The target is a bacterial glutaredoxin, a small redox enzyme whose Cys-Pro-Phe-Cys active-site motif includes Pro12 and Phe13. The binder is a 66-residue minibinder. Every structure and every binding outcome described here is computed; none is a laboratory result.

Target: MKIQIYTTQICPFCTAAKQLLSSKALPFDEIKVDNNPNLRAEMERLSGQYTVPQIWVSGSHVGGYTDLVECDRSGRLDAMLDD
Starting binder: SNVEGMTWDEIAELVPDDRKAEALEHKDTYEKTKKILGEDEVKEVEKLLIPYFDRMIAAAQARANS

Predicted starting complex, target first:
Amino acid sequence: MKIQIYTTQICPFCTAAKQLLSSKALPFDEIKVDNNPNLRAEMERLSGQYTVPQIWVSGSHVGGYTDLVECDRSGRLDAMLDD
Amino acid sequence: SNVEGMTWDEIAELVPDDRKAEALEHKDTYEKTKKILGEDEVKEVEKLLIPYFDRMIAAAQARANS
């Protein structure tokens, strides 16, 4: 899918991010990093961030929840998906 | 007890010491979100945070009592 999101099981902003994507009918791959230090390290390597959520859209790192919200409100999210 | 209606300072007093940095990160994210979305829409985010902190504080109390 064009959207990937790194999450943990108990993560309010992960839930908020997934709800935002679902509200726009946007499919995504969820990558759960719970109890998986190798996956968490990979997320940190790819994003430069240690926190969840972390979101990619069409291969570009968007960031966390507030970054996704800004991306959506600016129209950039739809533009990244449209080509 | 329930963190609904508490200030961030009140929540911080109840959060265990090893989770206080996490609580601060959530505060920062919430405040940034409120600036973007406004008070009405951020209430939906608040609804997710309340049970999260309630669960964290309850788990810490259970550990202290065992």

How does the starting design sit? In the model, two binder helices do most of the work. On helix 2, His26 and Thr29 lie against the target's Phe13, Thr33 meets Tyr65, and Ile36 covers Val69 and Glu70. Leu37, in the loop that follows, reaches Val69 and Arg73. On helix 3, Val45 sits between Phe13 and Tyr65, Leu48 rests on Pro12, Thr15 and Ala16, Leu49 on Pro12 and Phe13, and Tyr52 on Ile10 and Pro12. The surface they cover is mostly apolar, with charged residues at one edge.

## Step 1: Leu24Glu

Problem: Leu24 lies on binder helix 2 and has no steady contact with the target. What happens when this greasy side chain becomes a charged one?

Solution: The mutation is predicted to strengthen binding, and it becomes part of the parent. Glu24 touches nothing on the target either, so the contacts don't explain the gain. Perhaps a charged side chain simply suits an exposed position better than leucine does.

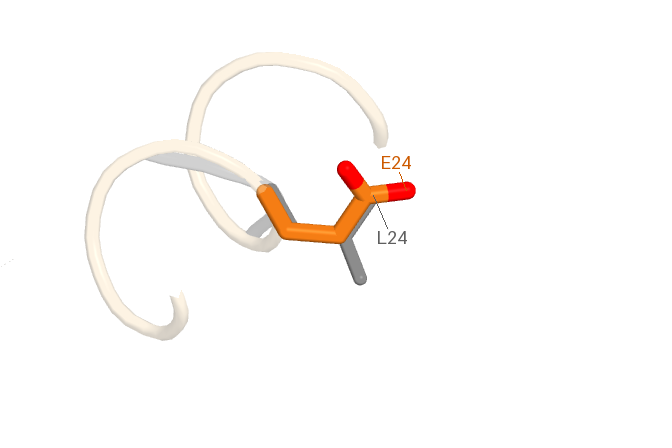
Leu24Glu on the binder, with the old side chain in gray and the new one in orange; no target residue, which would be blue, is close enough to be drawn. These views use one predicted model apiece and draw its polar contacts as dashes; the text counts only contacts that most of the models share.

## Step 2: Ala21Asp and Tyr30Phe

Problem: Both residues sit on helix 2. Ala21 is clear of the target, and Tyr30 only grazes the target's Phe13. Does a new charge at 21, together with the loss of a hydroxyl at 30, help?

Solution: The pair is disfavored by the calculation, and the parent stays as it was. Asp21 makes no contact and Phe30 still just grazes Phe13. Elsewhere, His26 gains Pro12, while Leu37 loses both Val69 and Arg73. That lost apolar contact may account for the drop, though neither mutation is at 37.

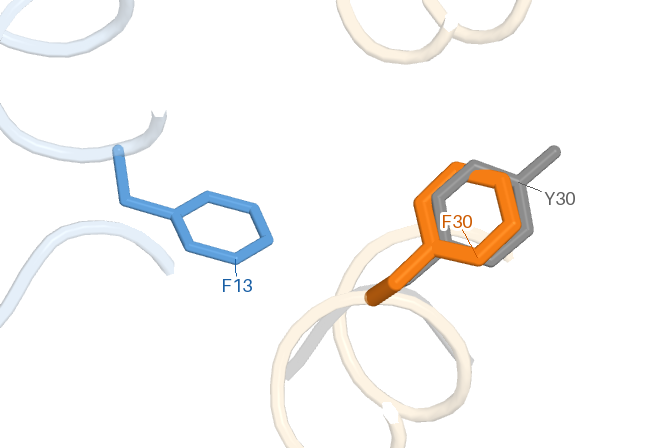
Tyr30Phe on the binder, beside the target's Phe13.

## Step 3: Ile36Thr, Leu37Ile, Glu41Leu and Leu48Ala

Problem: In the parent, Ile36 covers Val69, Glu70 and Arg73, Leu37 touches Val69 and Arg73, Glu41 forms a salt bridge with Arg73, and Leu48 rests on Pro12, Thr15 and Ala16. Can all four change at once?

Solution: Computed binding goes down by a wide margin, so the parent is kept. The model no longer places the binder reliably, and new contacts can't be read. The set removes a charge partner for Arg73 and trims apolar bulk, a likely cause, but no single mutation can be blamed.

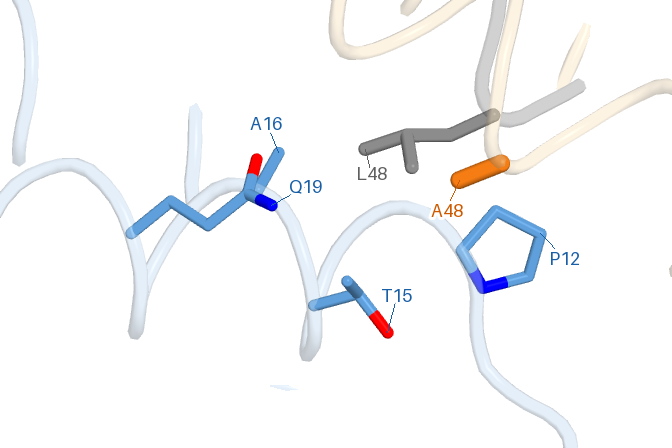
Leu48Ala on the binder, near the target's Pro12, Thr15, Ala16 and Gln19.

## Step 4: His26Ile, Tyr30Asn, Ile36Trp and Tyr52Trp

Problem: His26 lies against Phe13, Tyr30 grazes it, Ile36 covers Val69, Glu70 and Arg73, and Tyr52 contacts Ile10 and Pro12. Would two large tryptophans, an isoleucine and an asparagine serve these places better?

Solution: The set underperforms the parent badly in silico and is dropped. Again the predicted placement is too uncertain to give contacts. Tryptophan is much bulkier than isoleucine and may not fit at 36, but the four changes can't be separated.

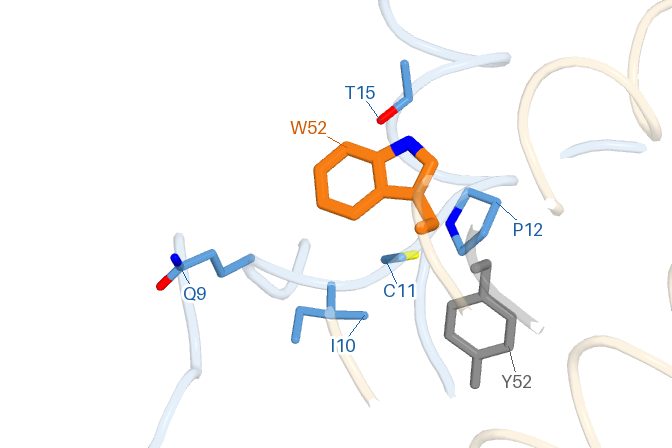
Tyr52Trp on the binder, near the target's Gln9, Ile10, Cys11, Pro12 and Thr15.

## Step 5: Leu37Gly

Problem: Leu37, in the loop between the helices, touches Val69 and Arg73. What is its side chain worth?

Solution: Removing it is expected to reduce affinity, and the parent keeps its leucine. Gly37 only skims the same two residues. Lys32 and Ile36 both gain contact with Thr66, and the backbone of Ile36 hydrogen-bonds to Arg73, yet these gains don't make up the difference. Glycine has no side chain to cover Val69, which is probably the cost.

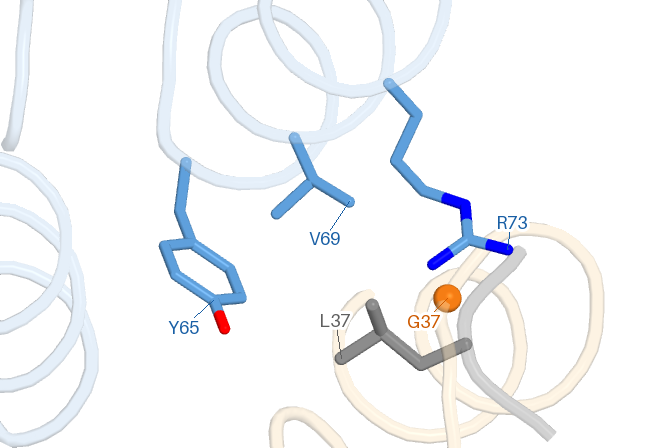
Leu37Gly on the binder, near the target's Tyr65, Val69 and Arg73.

## Step 6: Ala21Asp, Ala23Val, Tyr30Phe and Arg55Asn

Problem: The pair from step 2 returns with two companions. Ala21 and Ala23 touch nothing on the target, Tyr30 grazes Phe13, and Arg55, on helix 3, grazes Ile10. Does the company change the verdict?

Solution: The foursome is favored by the calculation, and all four mutations enter the parent. Asp21, Val23 and Asn55 have no steady contact, and Phe30 grazes Phe13 as Tyr30 did. Thr33 now also reaches Thr66 and Val69, while Leu37 loses Arg73. Since the step 2 pair falls short on this same parent, the difference must come from Ala23Val, Arg55Asn or their combination with the pair; the contacts don't say which.

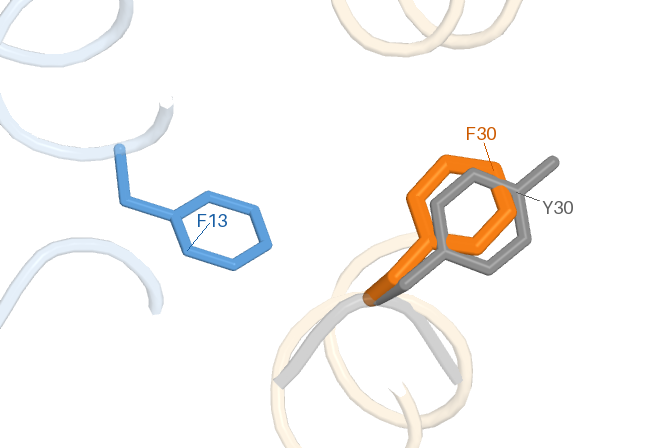
Tyr30Phe on the binder, beside the target's Phe13, here in the company of three other mutations.

## Step 7: Glu25Ala, His26Phe, Leu48Val and Leu49Phe

Problem: Glu25 hydrogen-bonds to the target's Tyr50, His26 lies on Phe13, Leu48 on Pro12, Thr15 and Ala16, and Leu49 on Pro12 and Phe13. Can the patch around Phe13 be rebuilt with different shapes?

Solution: This is predicted to weaken binding severely, and the parent stands. No dependable placement comes out of the model. Altered side-chain sizes at three contact positions may disturb the fit, but the cause stays shared among the four.

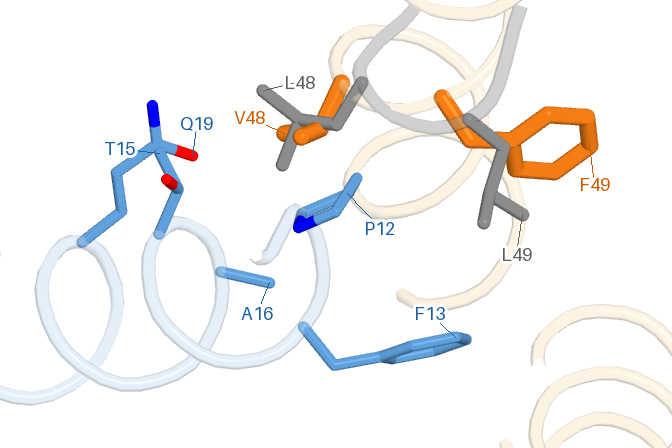
Leu48Val and Leu49Phe on the binder, near the target's Pro12, Phe13, Thr15, Ala16 and Gln19.

## Step 8: Val45Thr

Problem: Val45, on helix 3, sits against Phe13 and Tyr65. Threonine is nearly the same size but carries a hydroxyl. Does that matter?

Solution: Very much, by the model's reckoning: computed binding goes down steeply, and valine stays. Thr45 keeps Phe13 but loses Tyr65, while Thr33 lets go of Val69 and Ile36 of Glu70. With size nearly matched, the likely culprit is a polar group placed against two aromatic rings.

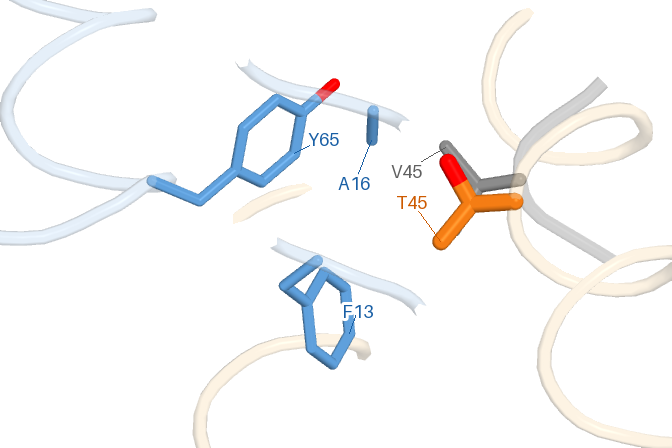
Val45Thr on the binder, near the target's Phe13, Ala16 and Tyr65.

## Step 9: Asp40Asn

Problem: Asp40, near the start of helix 3, has no steady contact with the target. Does its negative charge count for anything?

Solution: Computed binding is essentially unchanged, and the parent keeps its aspartate. Asn40 touches nothing either, which fits a position that plays little part in the interface.

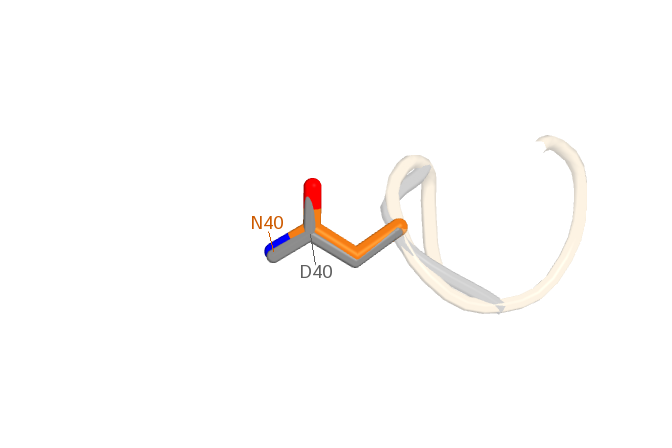
Asp40Asn on the binder; no target residue is close enough to be drawn.

## Step 10: Glu25Phe and Pro51Asp

Problem: Glu25 hydrogen-bonds to Tyr50, and Pro51, on helix 3, is clear of the target. What if the first becomes aromatic and the second charged?

Solution: The pair outperforms the parent in silico, and both mutations are carried forward. Phe25 gives up the hydrogen bond and lies against Phe13 and Thr51 instead; Asp51 still touches nothing. Added aromatic surface beside Phe13 is a plausible reason, although the share owed to Pro51Asp is unknown.

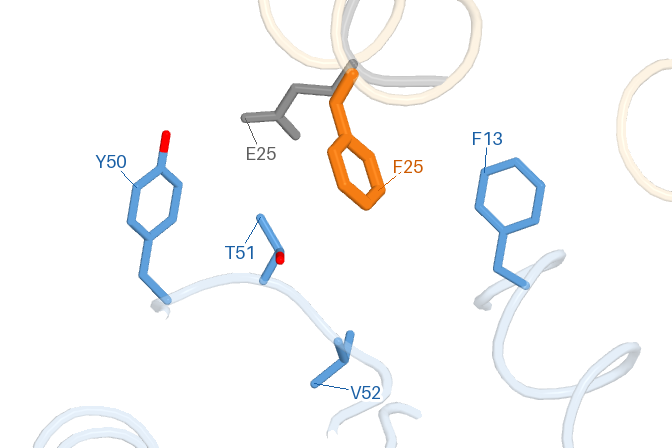
Glu25Phe on the binder, near the target's Phe13, Tyr50, Thr51 and Val52.

## Step 11: Leu49Val and Tyr52Met

Problem: Leu49 covers Pro12 and Phe13, and Tyr52 covers Ile10 and Pro12. Will two other apolar side chains do as well?

Solution: The swap is expected to reduce affinity greatly, and the parent is unchanged. Val49 keeps only Pro12, as does Met52. Phe25 also loses Phe13, and Thr33 loses Thr66 and Val69. Being apolar seems not to be enough: the smaller valine and the non-aromatic methionine cover less here, though the two effects are not separated.

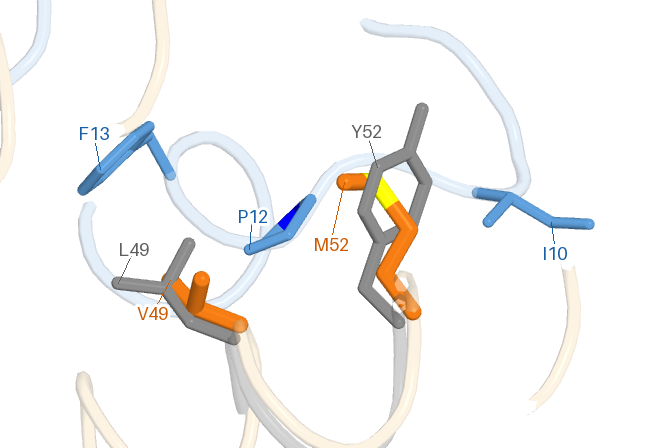
Leu49Val and Tyr52Met on the binder, near the target's Ile10, Pro12 and Phe13.

## Step 12: His26Phe, Gly38Asn, Glu41Ser and Val45Glu

Problem: His26 now contacts Pro12 and Phe13, Gly38 grazes Arg73, Glu41 holds its salt bridge with Arg73, and Val45 lies on Phe13 and Tyr65. Can new polar contacts replace old ones?

Solution: The calculation disfavors the set, and the parent remains. Phe26 keeps both contacts, and Glu45 keeps its two while adding a hydrogen bond to Tyr65. Glu44 gains Gln19. But Asn38 and Ser41 touch nothing steadily, Phe25 loses Phe13, and Thr33 loses its hydrogen bond to Thr66. The missing salt bridge is one likely cost among several.

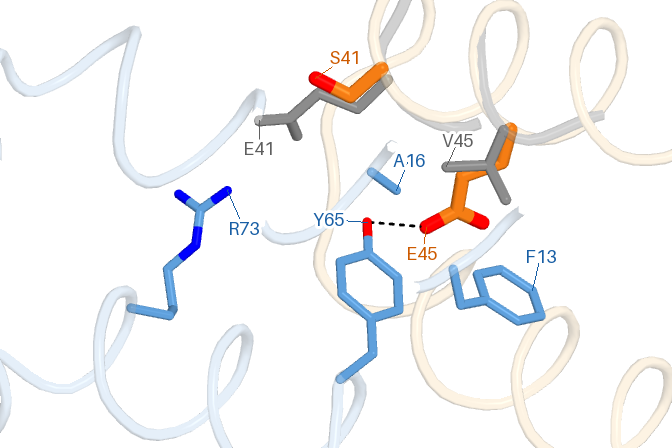
Val45Glu and Glu41Ser on the binder, near the target's Phe13, Ala16, Tyr65 and Arg73.

## Step 13: Phe25Leu, Glu41Arg, Glu44Asp and Leu49Phe

Problem: Phe25 covers Phe13 and Thr51, Glu41 pairs with Arg73, Glu44 grazes Gln19, and Leu49 lies on Pro12 and Phe13. What does reversing the charge at 41 do alongside the other three?

Solution: Binding is predicted to weaken heavily, so nothing is carried forward. Arg41 now sits near Arg73, like charge beside like, which probably hurts. Leu25 and Asp44 make no steady contact, while Phe49 retains both of its partners. Ile36 gains Thr66, but Thr33 loses Thr66 and Val69.

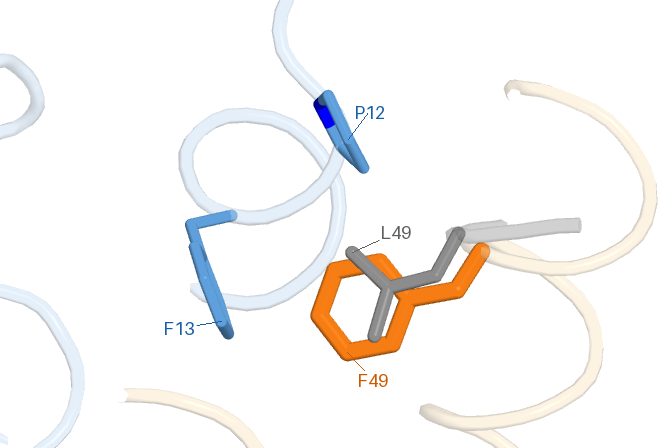
Leu49Phe on the binder, near the target's Pro12 and Phe13.

## Step 14: Glu41Asp, Glu44Val, Leu49Ala and Tyr52Gln

Problem: The same helix 3 residues are in play, with Tyr52 on Ile10 and Pro12. Can aspartate stand in for glutamate at 41 while 44, 49 and 52 also change?

Solution: The set falls far below the parent in silico and is set aside. The binder's position is not predicted with confidence, so aspartate's own effect stays hidden. Alanine and glutamine offer less apolar surface than leucine and tyrosine, a likely contributor.

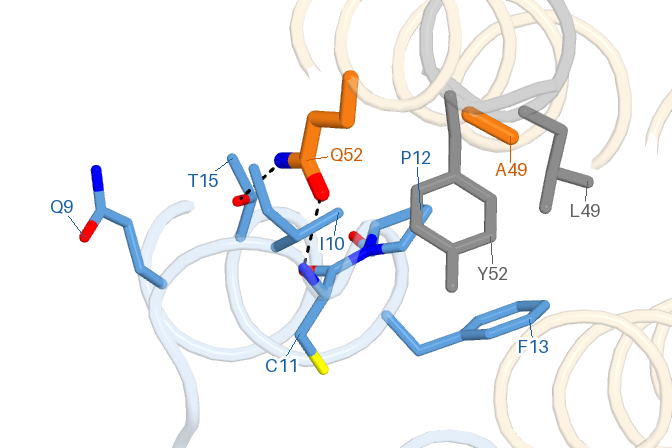
Tyr52Gln and Leu49Ala on the binder, near the target's Gln9, Ile10, Cys11, Pro12, Phe13 and Thr15.

## Step 15: Phe30His and Leu37Gly

Problem: Phe30 grazes Phe13, and Leu37 now contacts Val69 alone. Is the loop leucine still needed in this improved parent?

Solution: Seemingly so: the pair is expected to reduce affinity, and the parent holds. His30 grazes Phe13 as before, and Gly37 only skims Val69 and Arg73. Ile36 gains Thr66 and Glu44 hydrogen-bonds to Gln19, but Glu41 comes near the like-charged Asp72, Phe25 loses Phe13, and Thr33 loses Thr66. The missing side chain at 37 is a likely cause, as in step 5, though His30 may contribute.

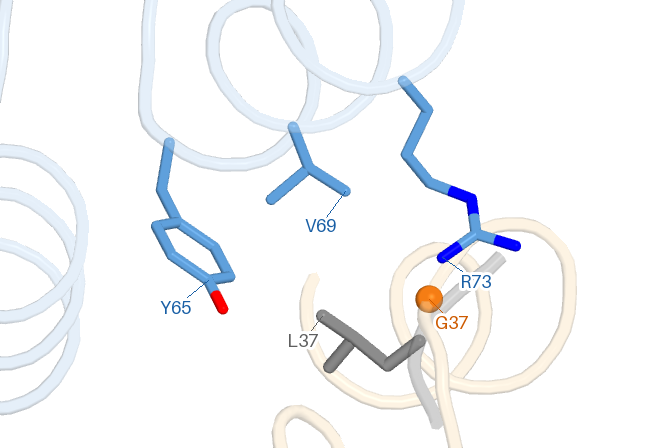
Leu37Gly on the binder, near the target's Tyr65, Val69 and Arg73, here together with Phe30His.

## Step 16: Leu37Asp, Glu39Asp, Glu41Asp and Tyr52Asp

Problem: Leu37 lies on Val69, Glu39 touches nothing, Glu41 pairs with Arg73, and Tyr52 covers Ile10 and Pro12. Can four aspartates take over?

Solution: Computed binding drops drastically, and the parent stays. No trustworthy placement emerges. Putting charge where Leu37 and Tyr52 meet apolar residues probably costs most, but the set doesn't isolate either.

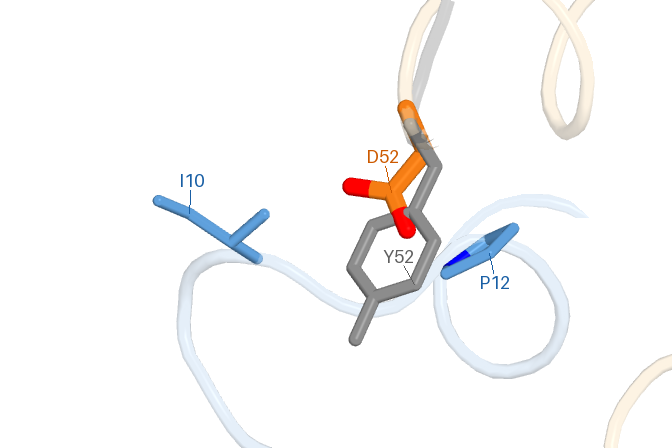
Tyr52Asp on the binder, laid onto the earlier design's pose, near the target's Ile10 and Pro12.

## What this target wants from a binder

The best design is the parent left by step 10. It carries Ala21Asp, Ala23Val, Leu24Glu, Glu25Phe, Tyr30Phe, Pro51Asp and Arg55Asn, and it is predicted to bind far more strongly than the start.

Final binder: SNVEGMTWDEIAELVPDDRKDEVEFHKDTFEKTKKILGEDEVKEVEKLLIDYFDNMIAAAQARANS

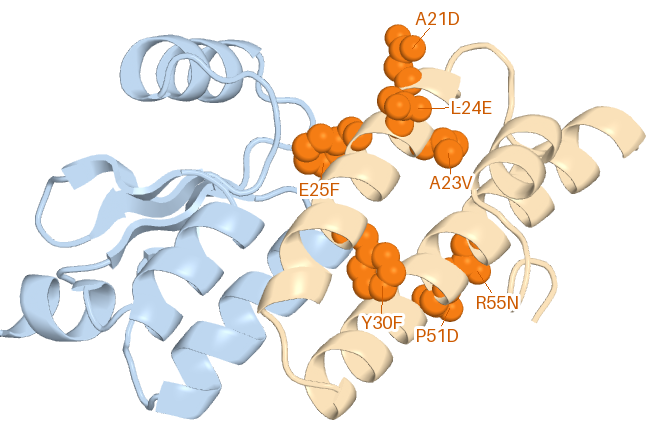
The whole final complex, with the target in pale blue, the binder in pale orange, and the side chains that differ from the start as orange spheres.

The predictions favor a snug, mostly apolar face. Around the target's Pro12 and Phe13, they favor leucine at binder positions 48 and 49 and tyrosine at 52; every replacement tried there falls in a set that does far worse, though none is tested alone. Phenylalanine at 25 adds to this patch, with the caveat that it arrives alongside Pro51Asp. Position 45 wants a small apolar side chain between Phe13 and Tyr65, and threonine alone is costly there. Position 37 wants leucine against Val69, since glycine alone weakens the prediction. Isoleucine at 36 and glutamate at 41, facing Arg73, are best kept, though their replacements are only seen in mixed sets.

What should a designer avoid? The predictions speak against polar groups facing the aromatic rings, positive charge near Arg73, and wholesale changes to the helix 3 contacts. Positions off the interface are more forgiving: Leu24Glu helps on its own and Asp40Asn changes almost nothing. Even so, new contacts alone don't guarantee a gain, as steps 5, 12 and 15 show.